The target is a phage protein from an unclassified Hydrogenobaculum.

Target sequence: MEKLELPKDIKDKILATCVNKVLCLEAMKYVYLVKKDDGTLDVAEEFDNIDYHALWFVVLSVVNKARRLLRGESIEDI

Starting minibinder sequence: SPRAAAEYAVNQFRTLVRRGRPRAAEDLLEDVRDYQRQLDPEEVAEFRRHLRRYARRLDPESARRLLAALD

Folding the sequences together gives this model.
Amino acid sequence: MEKLELPKDIKDKILATCVNKVLCLEAMKYVYLVKKDDGTLDVAEEFDNIDYHALWFVVLSVVNKARRLLRGESIEDI
Amino acid sequence: SPRAAAEYAVNQFRTLVRRGRPRAAEDLLEDVRDYQRQLDPEEVAEFRRHLRRYARRLDPESARRLLAALD
């Protein structure tokens, strides 16, 4: 599986929904796209600092938002 | 700590509701459920305790919606 950085337009859309933009930007460093063998994209994360619960929560939130955007959901609906 | 996650969740939920973003607010409730599933029982108890405390910052209906995510 190939590991790909989140596209800038997806990052910008996710950031627009965040209250704490600094924390959101930090969380995005741990979230990436994976290209599966069938050519479809999925979202994954590599967060290993699980004692940092606020950042951990935001990483999970970013994953879910990225998945919604890949499914074609509008930022205006988020 | 789970306390910090609880505070973040409350502030984010309040902002989304006040800005008229009801779908985004509902999505946050699912994020709360996903986060809880990652925690051990002691961390869940700590998270829930602080979420109830911070939820007092919300209007009663918003507090009810957010705390329902703990179920």
């Amino acid at each position: 599986m190939e590991k790909l950085e989140l596209p800038k337009d997806i990052k910008d859309k996710i950031l627009a929904t965040c209250v704490n933009k600094v924390l959101c930007l930090e969380a995005m460093k741990y979230v990436y796209l994976v290209k599966k063998d069938d050519g479809t994209l999925d979202v994954a994360e590599e967060f290993d600092n699980i004692d940092y619960h606020a950042l951990w929560f935001v990483v999970l939130s970013v994953v879910n938002k990225a998945r919604r955007l890949l499914r074609g959901e509008s930022i205006e609906d988020i | 700590s789970p306390r910090a996650a609880a505070e973040y969740a409350v502030n984010q939920f309040r902002t989304l509701v006040r800005r008229g973003r009801p779908r985004a607010a509902e999505d946050l409730l699912e994020d709360v459920r996903d986060y809880q599933r990652q925690l051990d029982p002691e961390e869940v108890a700590e998270f829930r305790r602080h979420l109830r405390r911070y939820a007092r910052r919300l209007d009663p209906e918003s507090a009810r919606r957010l705390l329902a995510a703990l179920d």

Every structure and outcome here comes from computational prediction, and no binding has been measured.

## Position 38

The first variant changes the binder's glutamine 38 to histidine, which is expected to help. Gln38, in the second helix, rests against the target's Trp56. Histidine keeps that contact and also reaches Leu60, so its flat ring probably covers this nonpolar patch better than a flexible amide does. Although the binder's Gln12 and Arg21 lose hydrogen bonds to the target backbone, the variant becomes the parent sequence.

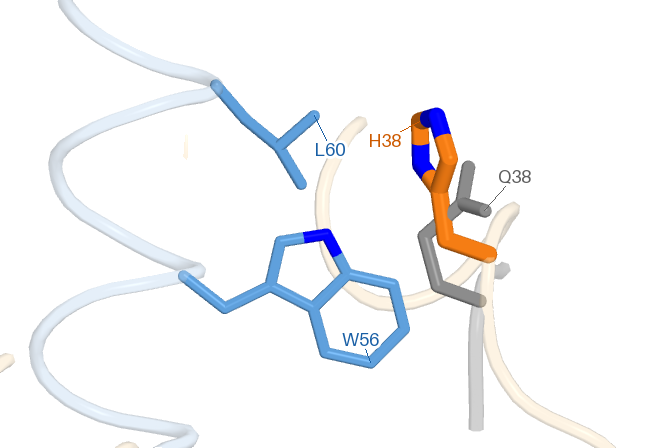
Glutamine 38 to histidine beside the target's Trp56 and Leu60, with the old side chain in gray, the new one in orange and target residues in blue. Throughout, dashed lines are the polar contacts of just the one model drawn; a bond that most other predictions lack is treated as absent in the text.

## Positions 19 and 35

Changing arginine 19 to valine and tyrosine 35 to arginine is predicted to be strongly deleterious. The variant cannot be placed reliably on the target. In the parent, Arg19 of the first helix only grazes the target's Val19, whereas Tyr35 of the second hydrogen-bonds to His53 and lies against Phe57 and Leu60. Swapping that ring for a charged chain is the likelier problem, but the replacements are not tested separately.

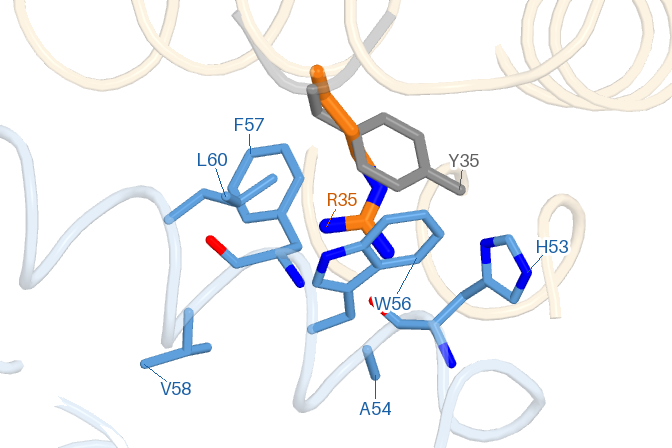
Tyrosine 35 to arginine, overlaid on the parent's pose, with the target's His53, Trp56, Phe57 and Leu60.

## Position 38 again

Replacing histidine 38 with valine is expected to reduce affinity sharply. No dependable binding pose emerges, so His38 stays. Valine is hydrophobic, but it may be too short to span the target's Trp56 and Leu60, and its branching near the backbone suits helices poorly.

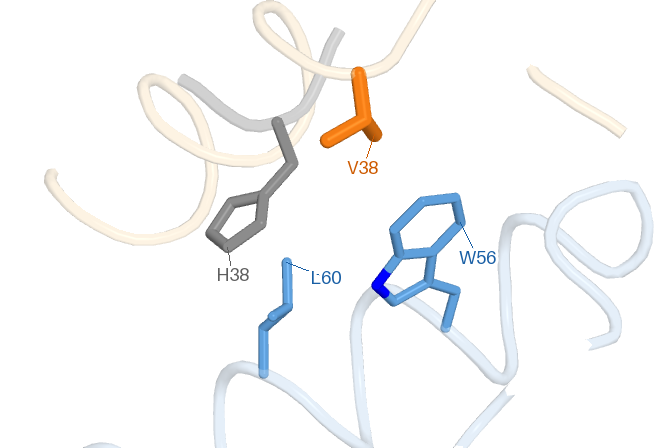
Histidine 38 to valine, shown with the target's Trp56 and Leu60.

## Positions 2 and 5

Together, proline 2 to arginine and alanine 5 to glutamate are expected to hurt badly. Both original residues sit early in the first helix against the target's His53, and Ala5 also touches Phe57. Long, charged side chains may fit this close approach poorly, though the variant's pose is too uncertain to show how. The parent is kept.

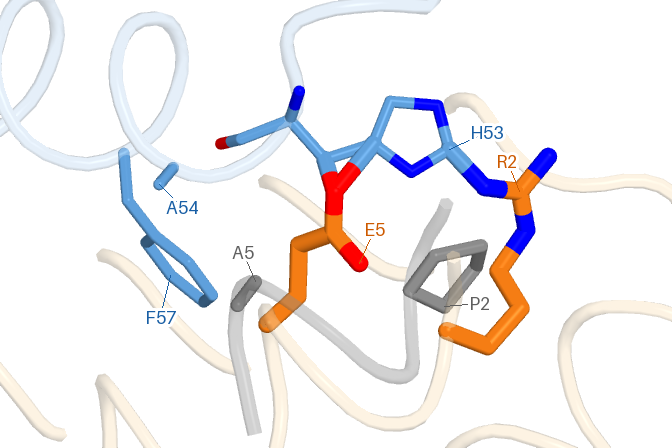
Proline 2 to arginine and alanine 5 to glutamate, with the target's His53, Ala54 and Phe57.

## Position 16

Leucine 16 to histidine is predicted to be beneficial. In the first helix, Leu16 leans on the target's Val19, while histidine only brushes Thr17 and Val19. The local contacts therefore do not explain the gain, although a new salt bridge between the binder's Asp31 and the target's Lys65 may contribute. His16 joins the parent sequence.

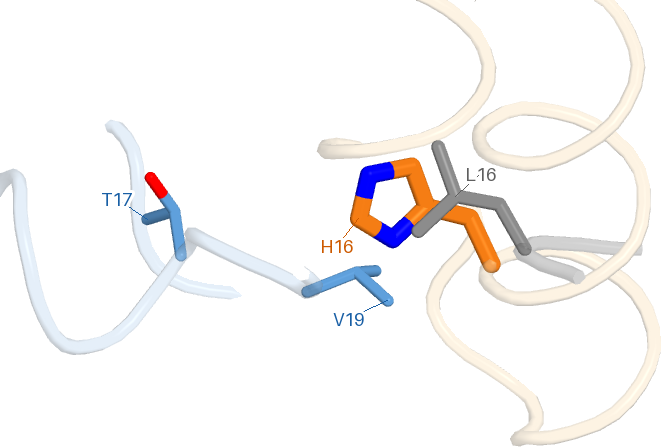
Leucine 16 to histidine near the target's Thr17 and Val19.

## Positions 12 and 38

This variant changes glutamine 12 to glutamate and histidine 38 back to glutamine, and is expected to reduce affinity greatly. Glu12, in the first helix, keeps its contact with the target's Val19 and adds a hydrogen bond to that residue's backbone. Gln38 still touches Trp56 but gives up Leu60, and the binder's Arg21, Arg23 and Ala24 lose contacts with the target's Asp77. The result fits the earlier preference for His38, without establishing which replacement is responsible. Neither is kept.

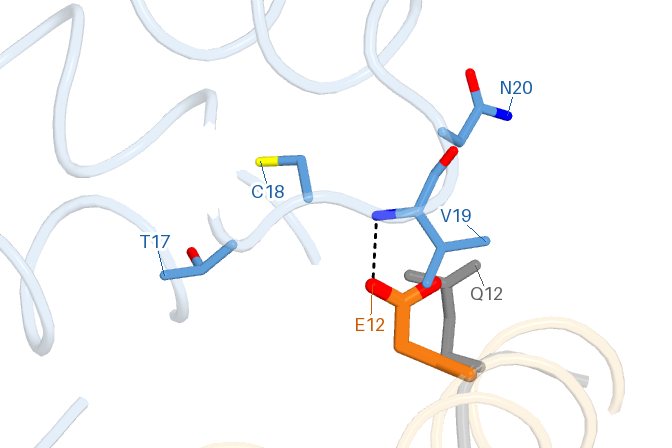
Glutamine 12 to glutamate beside the target's Thr17, Cys18, Val19 and Asn20.

## Position 39

A change of leucine 39 to alanine is predicted to be highly deleterious. Leu39, in the loop after the second helix, nestles against the target's Trp56. Alanine's methyl group is probably too small to do the same, and the binder no longer has a well-defined pose. Leucine stays.

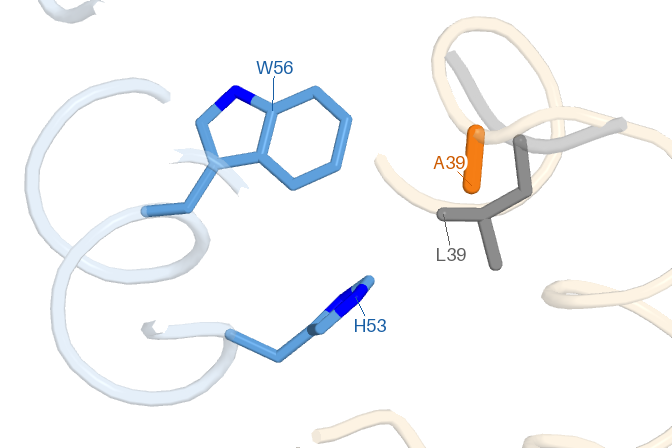
Leucine 39 to alanine, overlaid on the parent's pose, with the target's His53 and Trp56.

## Position 39 again

Leucine 39 to tyrosine is expected to hurt severely. The ring touches the target's Ile50 and His53 as well as Trp56, and hydrogen-bonds to the Ile50 backbone. Elsewhere, however, the binder's Ser1 loses its backbone hydrogen bond with the target's Asp51, and the binder's Arg23 trades a hydrogen bond to Asp77 for a salt bridge with Glu73, close to the like charge of Arg68. The bulkier residue may shift the whole binder unfavorably, so extra local contacts need not mean a better design. The parent is unchanged.

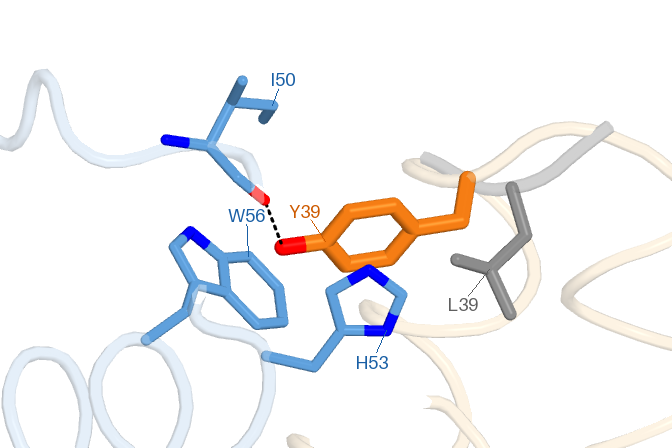
Leucine 39 to tyrosine, with the old binder overlaid on the new pose, beside the target's Ile50, His53 and Trp56.

## Positions 12 and 27

Combining glutamine 12 to glutamate with aspartate 27 to asparagine is expected to enhance affinity. Glu12 stays against the target's Val19 and now forms a salt bridge with Lys65. In the second helix, Asn27 gives up aspartate's salt bridge to the target's Arg68, but still lies against it and makes hydrogen bonds with Arg68 and the Asp77 backbone. The binder's Glu30 picks up a salt bridge to Arg68.

A neutral amide may be more comfortable than aspartate near the target's acidic Glu73 and Asp77, though neither replacement can be credited alone. Both enter the parent sequence.

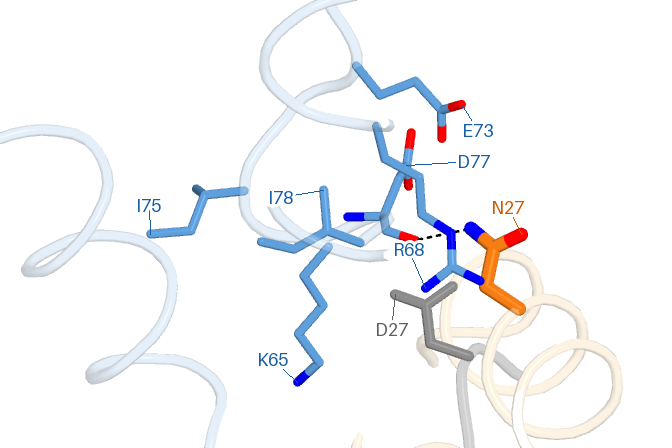
Aspartate 27 to asparagine among the target's Lys65, Arg68, Glu73 and Asp77.

## Position 2

Proline 2 to isoleucine is predicted to be neutral. Either residue rests on the target's His53, which suggests that another nonpolar side chain can serve here. The binder's Leu39 loses touch with the target's Trp56 at no evident cost. Pro2 is retained.

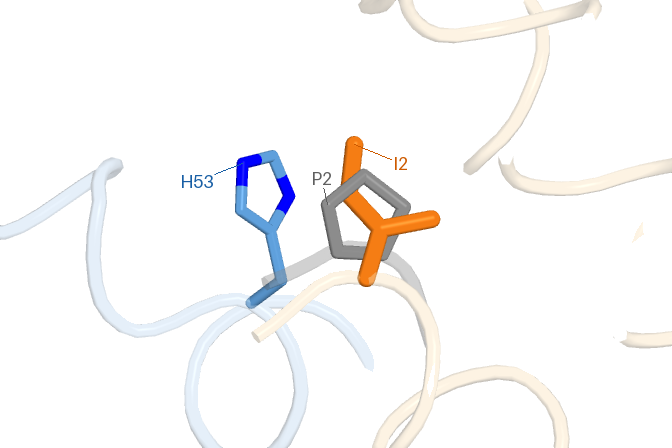
Proline 2 to isoleucine next to the target's His53.

## Position 34

Replacing aspartate 34 with histidine is expected to make little difference. Both residues hydrogen-bond from the second helix to the target's Asn64, and histidine adds a contact with Leu60. A negative charge seems unnecessary for this interaction, but the ring brings no clear benefit, so Asp34 stays.

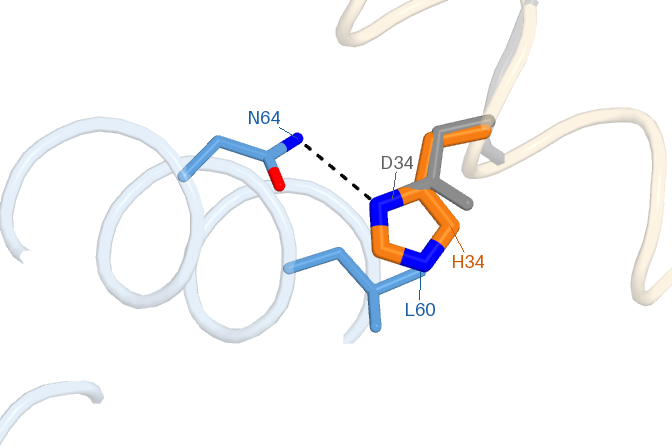
Aspartate 34 to histidine with the target's Leu60 and Asn64.

## Position 5

On its own, alanine 5 to glutamate is expected to reduce affinity. Ala5 sits against the target's His53, whereas glutamate contacts Leu55 and Phe57 and hydrogen-bonds to the backbone from Leu55 to Phe57. Meanwhile, the binder's Pro2 leaves His53, Glu30 loses its salt bridge to Arg68, and Asp31 loses its hydrogen bond to Ser61. Accommodating a larger, charged residue appears to disturb the wider fit, and alanine is kept.

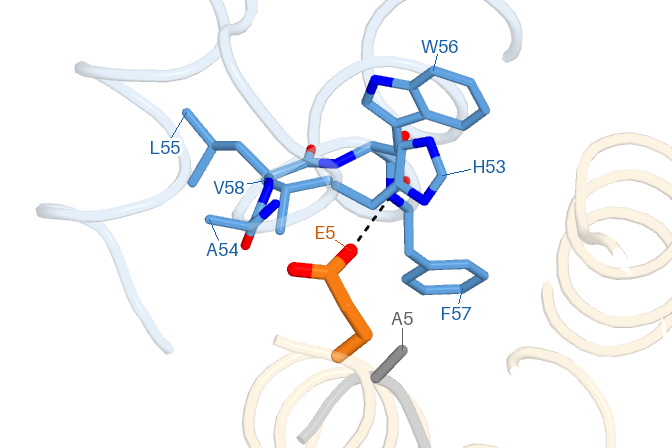
Alanine 5 to glutamate beside the target's His53, Leu55, Trp56 and Phe57.

## Position 21

Arginine 21 to glutamine is predicted to leave affinity about the same. From the loop between the first two helices, Arg21 lies against the target's Glu76, which glutamine hardly reaches. The binder's Glu12 also exchanges its Lys65 salt bridge for a hydrogen bond to the target's Val19 backbone. Neither lost contact appears essential, and the parent stands.

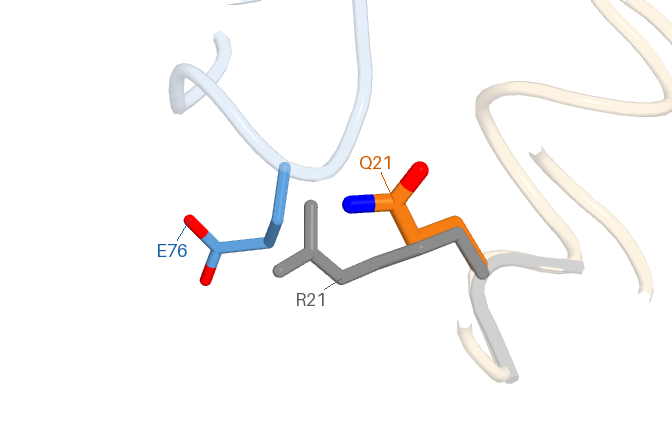
Arginine 21 to glutamine near the target's Glu76.

## Positions 1 and 32

The pairing of serine 1 to asparagine and valine 32 to phenylalanine is predicted to be strongly deleterious. The binder's first residue keeps its backbone hydrogen bond with the target's Asp51, and position 32, in the second helix, still touches Phe57. These contacts offer no explanation. Phenylalanine might crowd a space suited to valine, but that replacement is not isolated, and both are dropped.

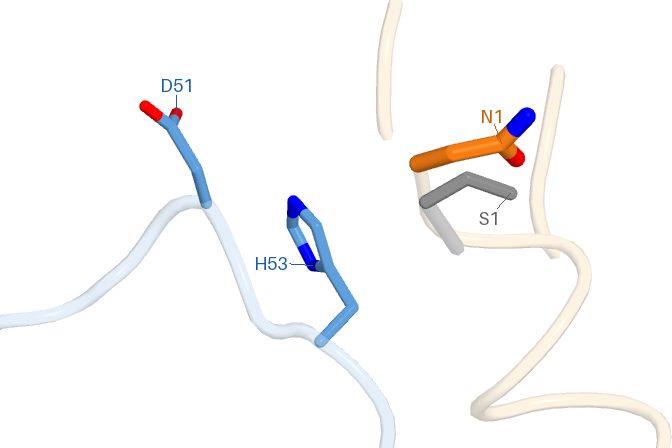
Serine 1 to asparagine with the target's Asp51 and His53.

## Position 8

Changing tyrosine 8 to phenylalanine is expected to hurt. Tyr8, in the first helix, lies across the target's Leu23, Phe57 and Val58. Phenylalanine keeps these contacts and adds Asn20, while the binder's Glu12 and Glu30 lose their salt bridges to Lys65 and Arg68. The tyrosine hydroxyl may matter, although no hydrogen bond from it is seen. Tyr8 stays.

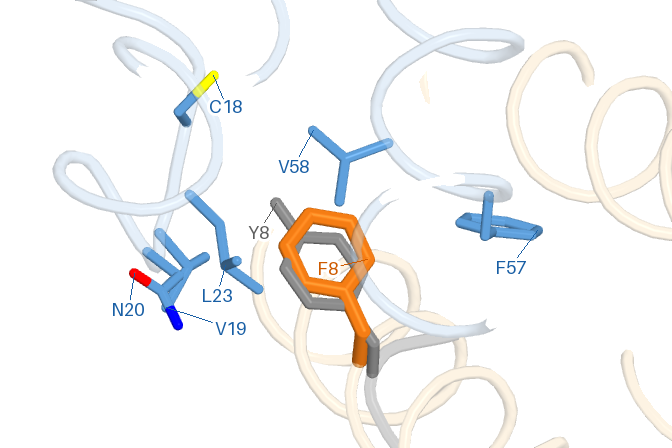
Tyrosine 8 to phenylalanine among the target's Asn20, Leu23, Phe57 and Val58.

## Position 8 again

Tyrosine 8 to histidine is predicted to be roughly neutral. The smaller ring keeps the target's Phe57 and Val58 but loses Leu23. The salt bridge from the binder's Glu12 disappears here too, so its loss alone is unlikely to explain the phenylalanine result. Tyrosine and histidine both have a polar group, which may suit this site better than a wholly nonpolar ring. The parent is retained.

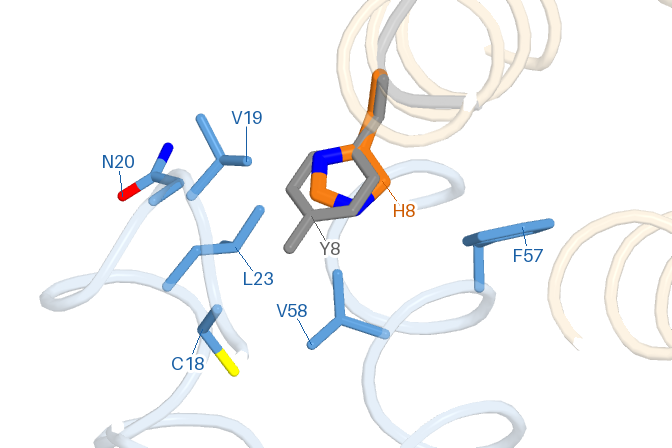
Tyrosine 8 to histidine with the target's Leu23, Phe57 and Val58.

## What the predictions favor

The best design carries glutamine 12 to glutamate, leucine 16 to histidine, aspartate 27 to asparagine and glutamine 38 to histidine. It is predicted to bind far better than the starting sequence, with a confidently modelled interface.

Final sequence: SPRAAAEYAVNEFRTHVRRGRPRAAENLLEDVRDYQRHLDPEEVAEFRRHLRRYARRLDPESARRLLAALD

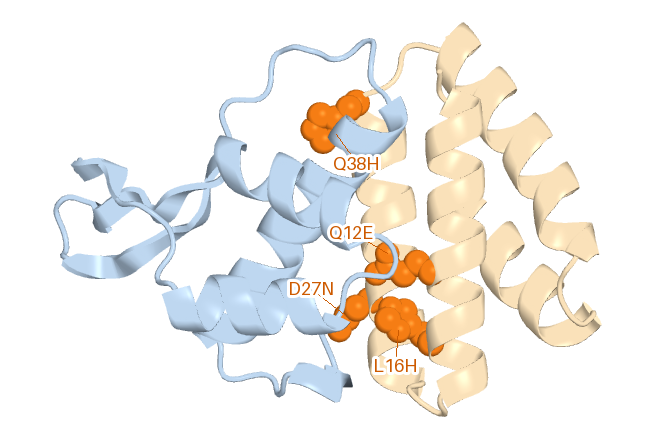
The final complex, with the target in pale blue, the binder in pale orange and the side chains that differ from the start as orange spheres.

The predictions favor close, well-sized packing on the target's His53, Trp56, Phe57 and Leu60. The binder supplies it with histidine at 38, leucine at 39, tyrosine at 35 and a ring with a polar group at 8. Nonpolar Ala9, Leu28 and Val32 also gather around Phe57, while His53 is met by alanine at 5 and proline or isoleucine at 2.

Around this patch, the modelled interface is more polar. The binder's Asp31 engages the target's Ser61, Asn64 and Arg68, Glu30 also pairs with Arg68, and position 34 hydrogen-bonds to Asn64 as either aspartate or histidine. Glu12 and Asn27 are favored as a pair, and histidine is preferred to leucine at 16.

The replacements to avoid are valine at 38, alanine or tyrosine at 39, glutamate at 5 and phenylalanine at 8. Arginine at 2 or 35 and phenylalanine at 32 are also suspect, although each appears only alongside another change.